# Shaping a nanobody against a MafI family immunity protein

The target, a MafI family immunity protein from Actinomycetes: MDFRQAQADILALLDESPITSSDVRSDVRELVQVGEIGLAFDTICSWLFEDSLAISRSFYERLRVLANDLEEPAAVERLDELVVD

The starting binder, a 126-residue nanobody (VHH): QVQLVESGGGLVQPGGSLRLSCAASGFSLDSGRSGYTGWFRQAPGQGLEAVAAINAGNGRTYYADSVKGRFTISRDNSKNTLYLQMNSLRAEDTAVYYCAALPGFFSLNYERWDYWGQGTLVTVSS

Backbone model:
Amino acid sequence: MDFRQAQADILALLDESPITSSDVRSDVRELVQVGEIGLAFDTICSWLFEDSLAISRSFYERLRVLANDLEEPAAVERLDELVVD
Amino acid sequence: QVQLVESGGGLVQPGGSLRLSCAASGFSLDSGRSGYTGWFRQAPGQGLEAVAAINAGNGRTYYADSVKGRFTISRDNSKNTLYLQMNSLRAEDTAVYYCAALPGFFSLNYERWDYWGQGTLVTVSS
């Protein structure tokens, strides 16, 4: 995955996520801007998990695909528990 | 009660090396899925800059671009101590270095970091 595509993918993921905290969203955008794509992805996943934010099956599968592309499989551990049908 | 105590600062010549230590108490450096410990620095007349950090669970690291390849963050879990090995030091590395802890998600914004040491001065000068 090239770097600019990774940036766009993380920002789209953030925008479509159930995360509403302006502070968290700002922190993720800063990490993307300085090129810390892995940390940005980890932050999104960790926030979803710690706040128990419900996600769709399709959103979860996007997380899994991106986790694999970024070589971050641990970031999505137990996030399947957040899926609502 | 969380405490962070830095040591190891001092005067060093350009090109030299120094190892900073941060003794942590009240929490474990390696416990939890989330959480970061790391180093910030503040040069005279400047704001706080994130230098390096390490994740409690998976050991993921962050390094500022200005220190990549020269500084190494590490920890010794048996001593509950965080280290910053600083090699190839330059005059612009002169700053007060602070150990800090963030129980949650990583942030470059110093205001999100909950626990701070008192700082240790590093001076790089001929």

The site is mostly helical, mixing acidic target residues such as Asp23, Asp27, Asp42, Glu50, Asp51 and Glu72 with hydrophobic ones such as Val24, Leu31, Val34, Leu39 and Trp47. The nanobody meets it with all three binding loops, CDR1, CDR2 and CDR3. Numbering runs sequentially along each chain and follows no antibody scheme.

Nothing here is measured; every structure and outcome is a computed prediction. Each step makes one or more swaps in the parent, the best binder so far.

## 1. p.Tyr36Gln

Q: How should p.Tyr36Gln rank against the parent in predicted binding?

A: About level, so the parent stays. In CDR1, Tyr36 rests against target Leu39. Glutamine holds no steady contact, while binder Asn58 gains a hydrogen bond to target Asp42. That bond may offset the lost packing.

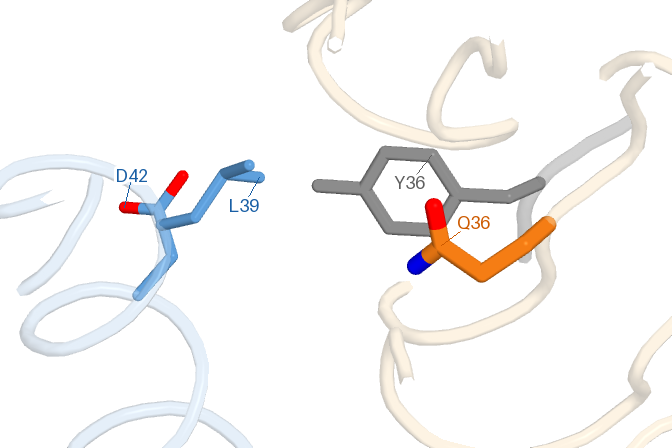
The swap p.Tyr36Gln, with the old side chain in gray, the new one in orange, and target Leu39 and Asp42 in blue. These views use one predicted model apiece and draw its polar contacts as dashes; only those that persist from model to model count as bonds in the text.

## 2. p.Arg60Lys

Q: Rate p.Arg60Lys: helps, hurts, or neutral?

A: Neutral in the prediction, and the swap is not kept. Arg60, in CDR2, touches target Leu39 and forms a salt bridge with target Glu72. Lysine does the same and also reaches target Gly38. Either long, positive side chain seems to serve.

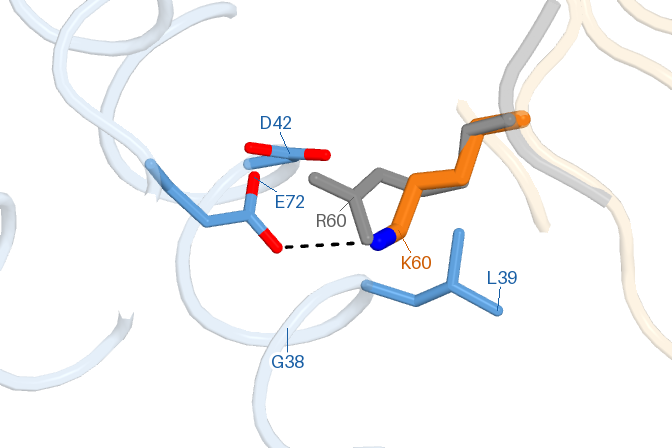
The swap p.Arg60Lys beside target Gly38, Leu39, Asp42 and Glu72.

## 3. p.Ala56Gly

Q: In predicted binding, is p.Ala56Gly an improvement or a regression?

A: Neither; it performs on par, and the parent stands. Neither residue at this CDR2 position engages the target steadily, so the methyl group probably matters little. Binder Phe105 loses contact with target Glu50 at no evident cost.

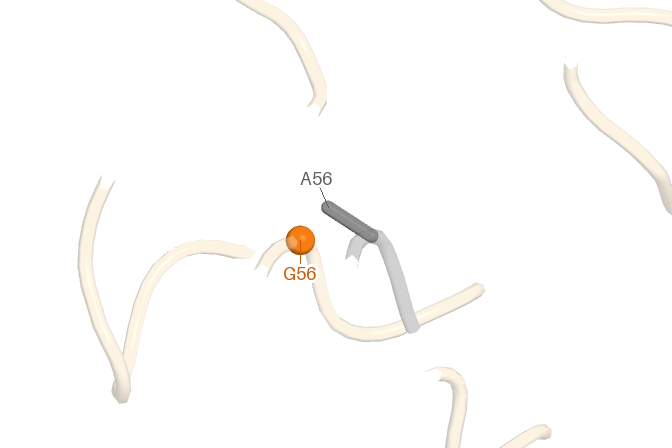
The swap p.Ala56Gly, with no target residue near enough to draw.

## 4. p.Phe105Leu, p.Phe106Tyr and p.Leu108Lys

Q: Where does a variant combining p.Phe105Leu, p.Phe106Tyr and p.Leu108Lys rank against the parent?

A: Below it in predicted binding, so all three are dropped. In the parent's CDR3, Phe105 lies against target Thr43, Ser46, Trp47 and Glu50. Binder Phe106 covers target Leu31 and Leu39, and binder Leu108 meets target Glu30, Leu31 and Val34.

The variant cannot be placed reliably on the target, so its contacts are unknown. Removing a ring while adding a hydroxyl and a charge plausibly spoils a hydrophobic patch, but this step cannot single out one swap.

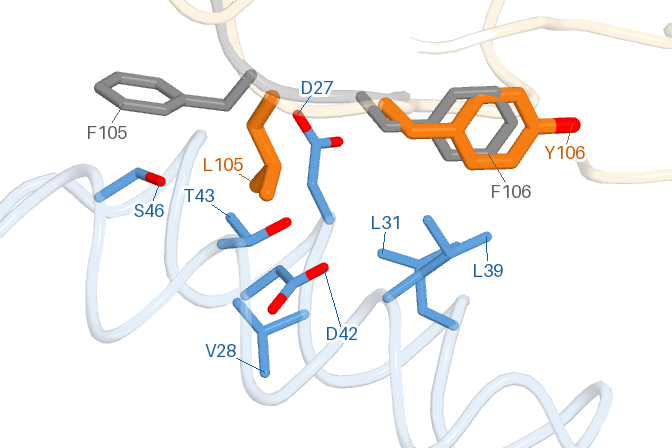
The swaps p.Phe105Leu and p.Phe106Tyr, laid onto the parent's pose, near target residues including Leu31, Leu39, Thr43 and Ser46.

## 5. p.Ser107Tyr

Q: Does p.Ser107Tyr help, hurt, or make no difference?

A: It hurts predicted binding and is discarded. Ser107, in CDR3, hydrogen-bonds to target Asp27. With tyrosine, no dependable binding arrangement emerges. Tyrosine also has a hydroxyl, but carries it beyond a bulky ring, probably too far out to replace serine's.

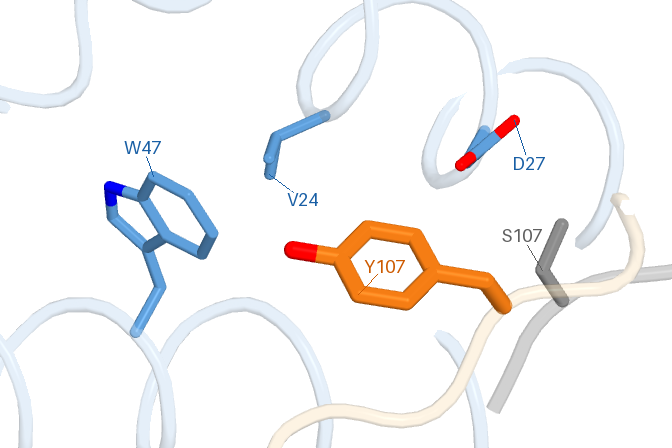
The swap p.Ser107Tyr with target Val24, Asp27 and Trp47.

## 6. p.Phe106Gly

Q: Is p.Phe106Gly an improvement or a regression over the parent?

A: A predicted regression, so Phe106 stays. Glycine removes the CDR3 ring that covers target Leu31 and Leu39, and the binder's placement becomes uncertain. Lost hydrophobic packing is a likely cause, and a floppier loop may add to it.

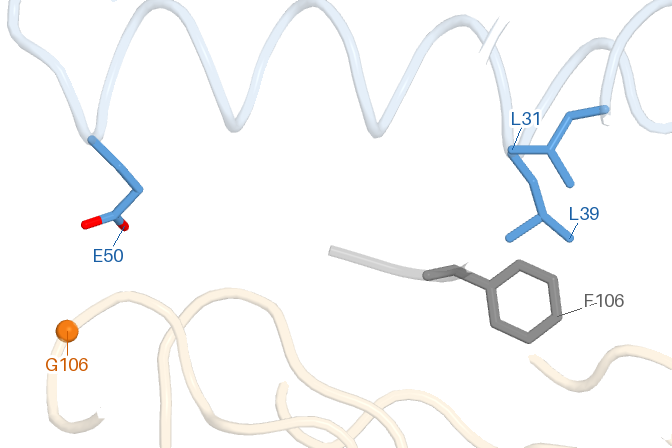
The swap p.Phe106Gly, laid onto the parent's pose, with target Leu31, Leu39 and Glu50.

## 7. p.Leu108Lys

Q: How should p.Leu108Lys alone rank against the parent?

A: Below it in modelled binding, and the swap is dropped. Leu108, in CDR3, sits against target Glu30, Leu31 and Val34, whereas the variant has no trustworthy pose. Lysine might seem a good partner for the glutamate, but the other neighbors are hydrophobic, and burying a charge against them is probably costly.

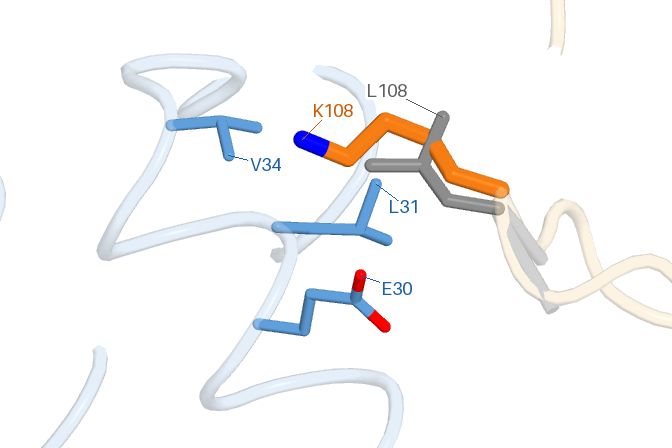
The swap p.Leu108Lys, laid onto the parent's pose, with target Glu30, Leu31 and Val34.

## 8. p.Gly35Ser, p.Arg60Lys and p.Gly104Arg

Q: Rate p.Gly35Ser, p.Arg60Lys and p.Gly104Arg together: helps, hurts, or neutral?

A: The combination helps predicted binding greatly and becomes the parent. In CDR1, Ser35 makes no steady contact, like the glycine before it. In CDR2, Lys60 keeps the contacts with target Leu39 and Glu72 and adds Gly38. In CDR3, where Gly104 has no lasting partner, Arg104 lies against target Trp47 and forms a salt bridge with target Asp51.

Nearby, binder Phe105 trades target Ser46 and Glu50 for Val24 and Asp27, binder Ser107 adds packing against target Asp27, and binder Leu108 leaves target Val34. Arginine suits an aromatic ring beside an acid, but this step alone cannot divide the credit.

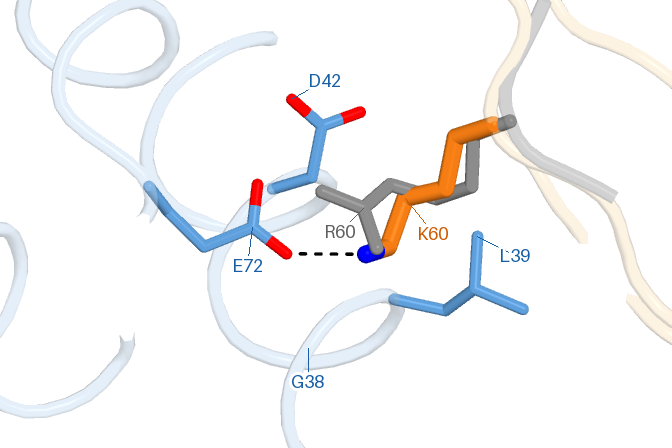
The swap p.Arg60Lys from this step, with target Gly38, Leu39, Asp42 and Glu72.

## 9. p.Arg112Tyr

Q: In computed binding, is p.Arg112Tyr an improvement or a regression?

A: A large regression, so the parent stays. Arg112, in CDR3, forms salt bridges with target Asp23 and Asp27. The tyrosine variant settles into no convincing pose. An uncharged ring cannot replace those bridges, which suggests that this acidic pair needs a positive partner.

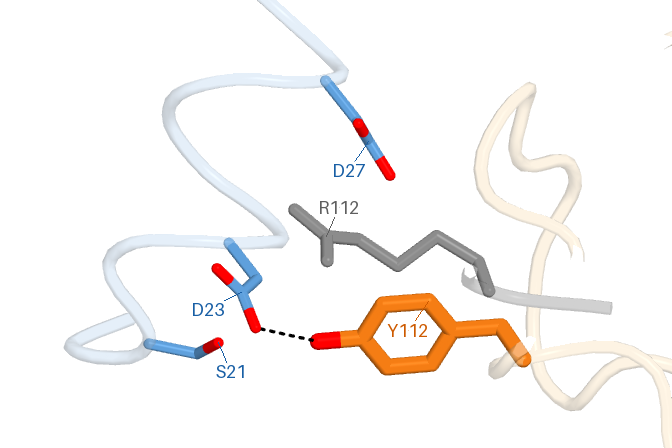
The swap p.Arg112Tyr with target Ser21, Asp23 and Asp27.

## 10. p.Tyr36Ala, p.Tyr62Asp and p.Arg112Leu

Q: How should a variant with p.Tyr36Ala, p.Tyr62Asp and p.Arg112Leu rank against the parent?

A: Far below it in predicted binding, and none is kept. In this parent, CDR1's Tyr36 hydrogen-bonds to target Asp42, CDR2's Tyr62 rests on target Glu36 and Leu39, and CDR3's Arg112 pairs with target Asp23 and Asp27.

The variant's position is too uncertain to assign contacts. It gives up aromatic surface and a positive charge while bringing an acid to an acidic site. Any of these could contribute.

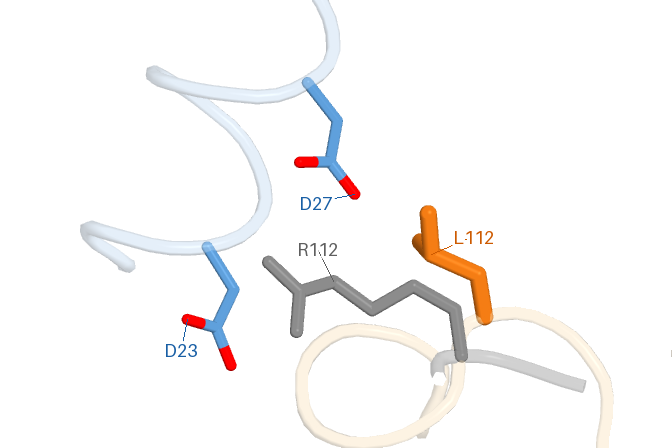
The swap p.Arg112Leu, laid onto the parent's pose, with target Asp23 and Asp27.

## 11. p.Arg104Gly

Q: Is p.Arg104Gly helpful, harmful, or neutral?

A: Very harmful to predicted binding, so Arg104 stays. Restoring glycine in CDR3 removes the packing against target Trp47 and the salt bridge with target Asp51. Binder Phe105 returns to its earlier contacts, and binder Tyr36 loses its bond to target Asp42.

Because binder Ser35 and Lys60 remain, this step isolates Arg104 as essential to the gain in step 8. It may act both directly and by positioning its loop.

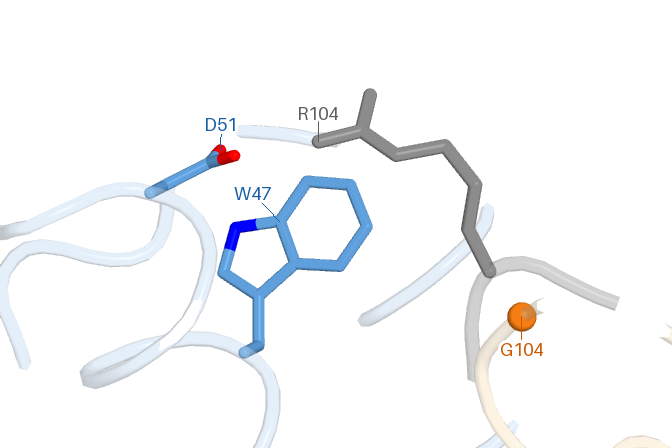
The swap p.Arg104Gly with target Trp47 and Asp51.

## 12. p.Asn55Leu

Q: Does p.Asn55Leu mark an improvement or a regression?

A: A regression in modelled binding, and it is set aside. Asn55, in CDR2, only grazes target Asp42, and leucine makes no steady contact. Elsewhere, binder Arg104 loses its salt bridge with target Asp51, so the cost may be indirect, through a change in how the loops sit.

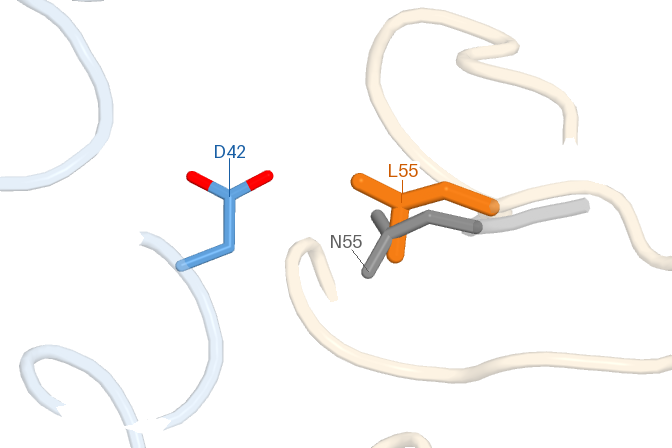
The swap p.Asn55Leu near target Asp42.

## 13. p.Asn55Tyr

Q: Where should p.Asn55Tyr rank against the parent in predicted binding?

A: Far below it, so Asn55 remains in CDR2. Tyrosine, like asparagine, merely brushes target Asp42. Binder Tyr36 loses its hydrogen bond to that residue, and binder Ser107 loses its packing against target Asp27.

These changes do not fully explain so large a drop. Together with leucine's result, it suggests that a compact, polar side chain fits best here.

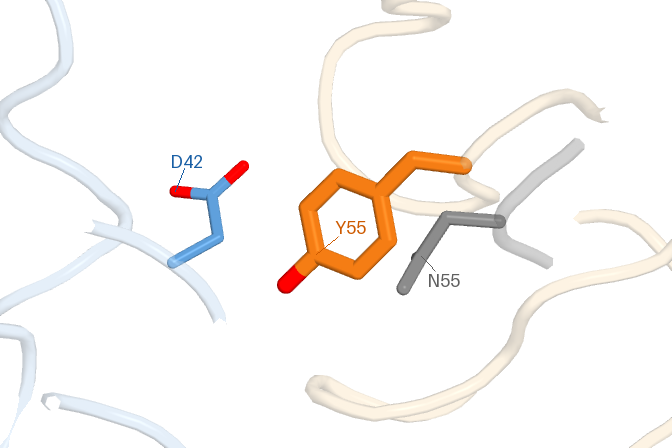
The swap p.Asn55Tyr near target Asp42.

## 14. p.Tyr36Trp

Q: Rate p.Tyr36Trp: helps, hurts, or neutral?

A: It helps predicted binding, and the variant becomes the parent. This CDR1 position exchanges a hydrogen bond to target Asp42 for packing against target Leu39. Tryptophan's broader ring may cover the leucine well enough to outweigh the lost bond. Glutamine is neutral in step 1, on an earlier parent, so a large ring looks useful here without being required.

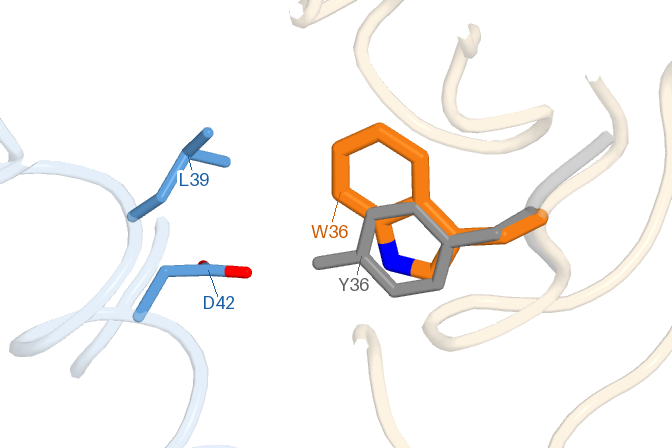
The swap p.Tyr36Trp with target Leu39 and Asp42.

## 15. p.Ser34Lys

Q: In predicted binding, is p.Ser34Lys an improvement or a regression?

A: A large regression, and the parent stands. Ser34, in CDR1, touches and hydrogen-bonds to target Glu50. Lysine loses that bond, lies against target Trp47 and Glu50, and forms a salt bridge with target Asp51. Binder Arg33 gains a salt bridge to target Asp42 and a hydrogen bond to target Ser46, and binder Asn58 also bonds to target Asp42.

However, binder Arg104 no longer packs against target Trp47, nor binder Ser107 against target Asp27. The lysine may crowd Arg104 by competing for the same partners. New contacts need not add up to a better interface.

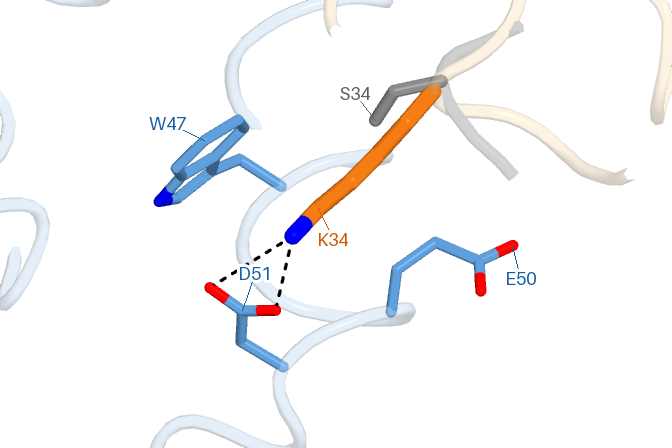
The swap p.Ser34Lys, with the parent laid onto the new pose, near target Trp47, Glu50 and Asp51.

## 16. p.Leu102Ile

Q: How should p.Leu102Ile rank against the parent?

A: Far above it in predicted binding, so this variant becomes the parent. Neither residue at this CDR3 position contacts the target steadily. Binder Arg104 leaves target Trp47 to rest on target Glu50 and hydrogen-bond to its backbone. Binder Arg33 gains packing against target Glu77, while binder Phe105 loses touch with target Asp27.

Isoleucine branches closer to the backbone and may favor a better loop shape, though the contacts alone do not account for the size of the gain.

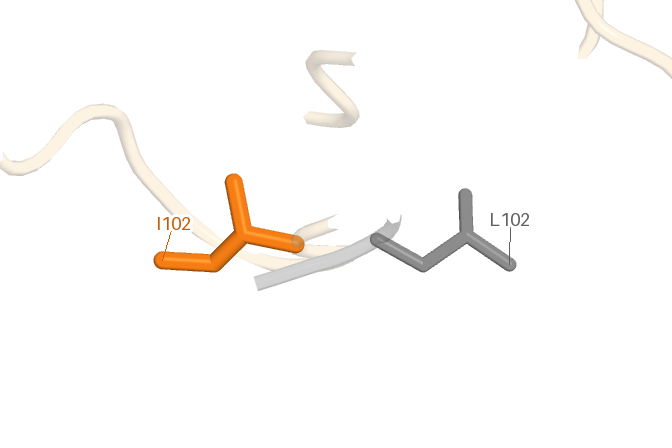
The swap p.Leu102Ile, with no target residue close enough to show.

## 17. p.Ser107Asp

Q: Does p.Ser107Asp help, hurt, or leave things level?

A: It hurts predicted binding badly and is not kept. In CDR3, aspartate still touches target Asp27, but serine's hydrogen bond gives way to a close pair of negative charges. Binder Arg112 also loses its packing and salt bridge with target Asp27. Repulsion is the likely cause, and with tyrosine also faring worse, the position appears to favor a small, uncharged hydrogen-bond donor.

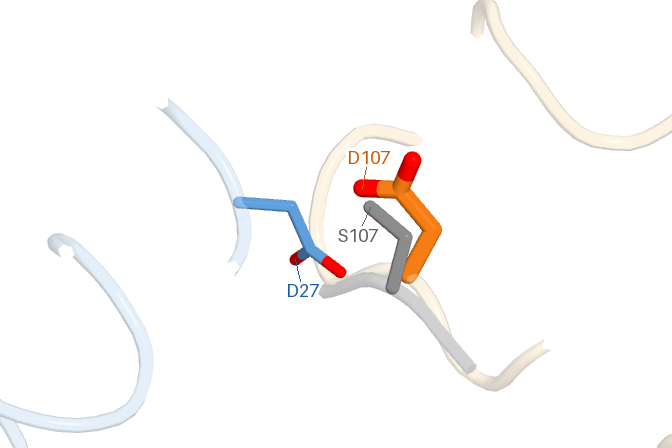
The swap p.Ser107Asp beside target Asp27.

## The overall best design

The best design comes from step 16. It carries p.Gly35Ser, p.Tyr36Trp, p.Arg60Lys, p.Leu102Ile and p.Gly104Arg, has a confidently modelled interface, and is predicted to bind far better than the start.

Its sequence: QVQLVESGGGLVQPGGSLRLSCAASGFSLDSGRSSWTGWFRQAPGQGLEAVAAINAGNGKTYYADSVKGRFTISRDNSKNTLYLQMNSLRAEDTAVYYCAAIPRFFSLNYERWDYWGQGTLVTVSS

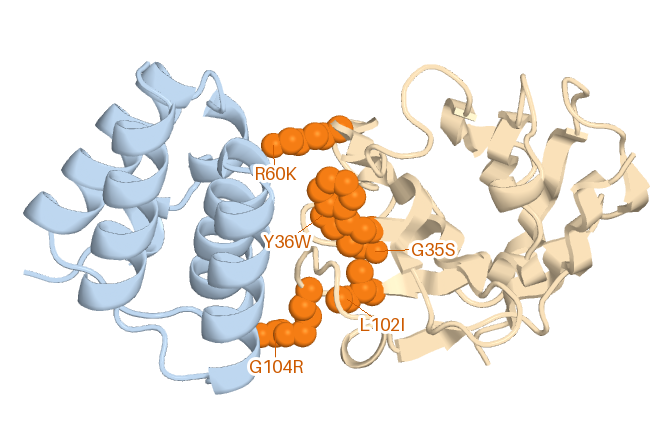
The whole final complex, with the target in pale blue, the binder in pale orange, and side chains that differ from the start as orange spheres.

## What this target wants from a binder

The predictions favor a CDR3 with a hydrophobic center flanked by positive charges. Binder Arg104 pairs with target Asp51, and binder Arg112 with target Asp23 and Asp27. Between them, Phe105, Phe106 and Leu108 cover target Val24, Leu31, Leu39 and Trp47, although binder Phe105 is never tested alone. The small binder Ser107 supplies a hydrogen bond to target Asp27.

In the other loops, the predictions favor serine at binder position 34, tryptophan at 36, asparagine at 55, and either lysine or arginine at 60. Binder Arg33, Tyr62 and framework Lys68, which pairs with target Glu36, add contacts whose separate value is untested. Residues without steady contacts matter too, as the preference for isoleucine at binder position 102 shows.

The predictions argue against removing either CDR3 arginine, stripping the ring from binder position 106, placing bulk or an acid at 107, or putting a hydrophobic side chain at 55. Acidic as the target is, they also disfavor lysine at binder positions 34 and 108. Positive charge appears to pay where it reaches an acid without displacing hydrophobic packing or crowding another positive side chain.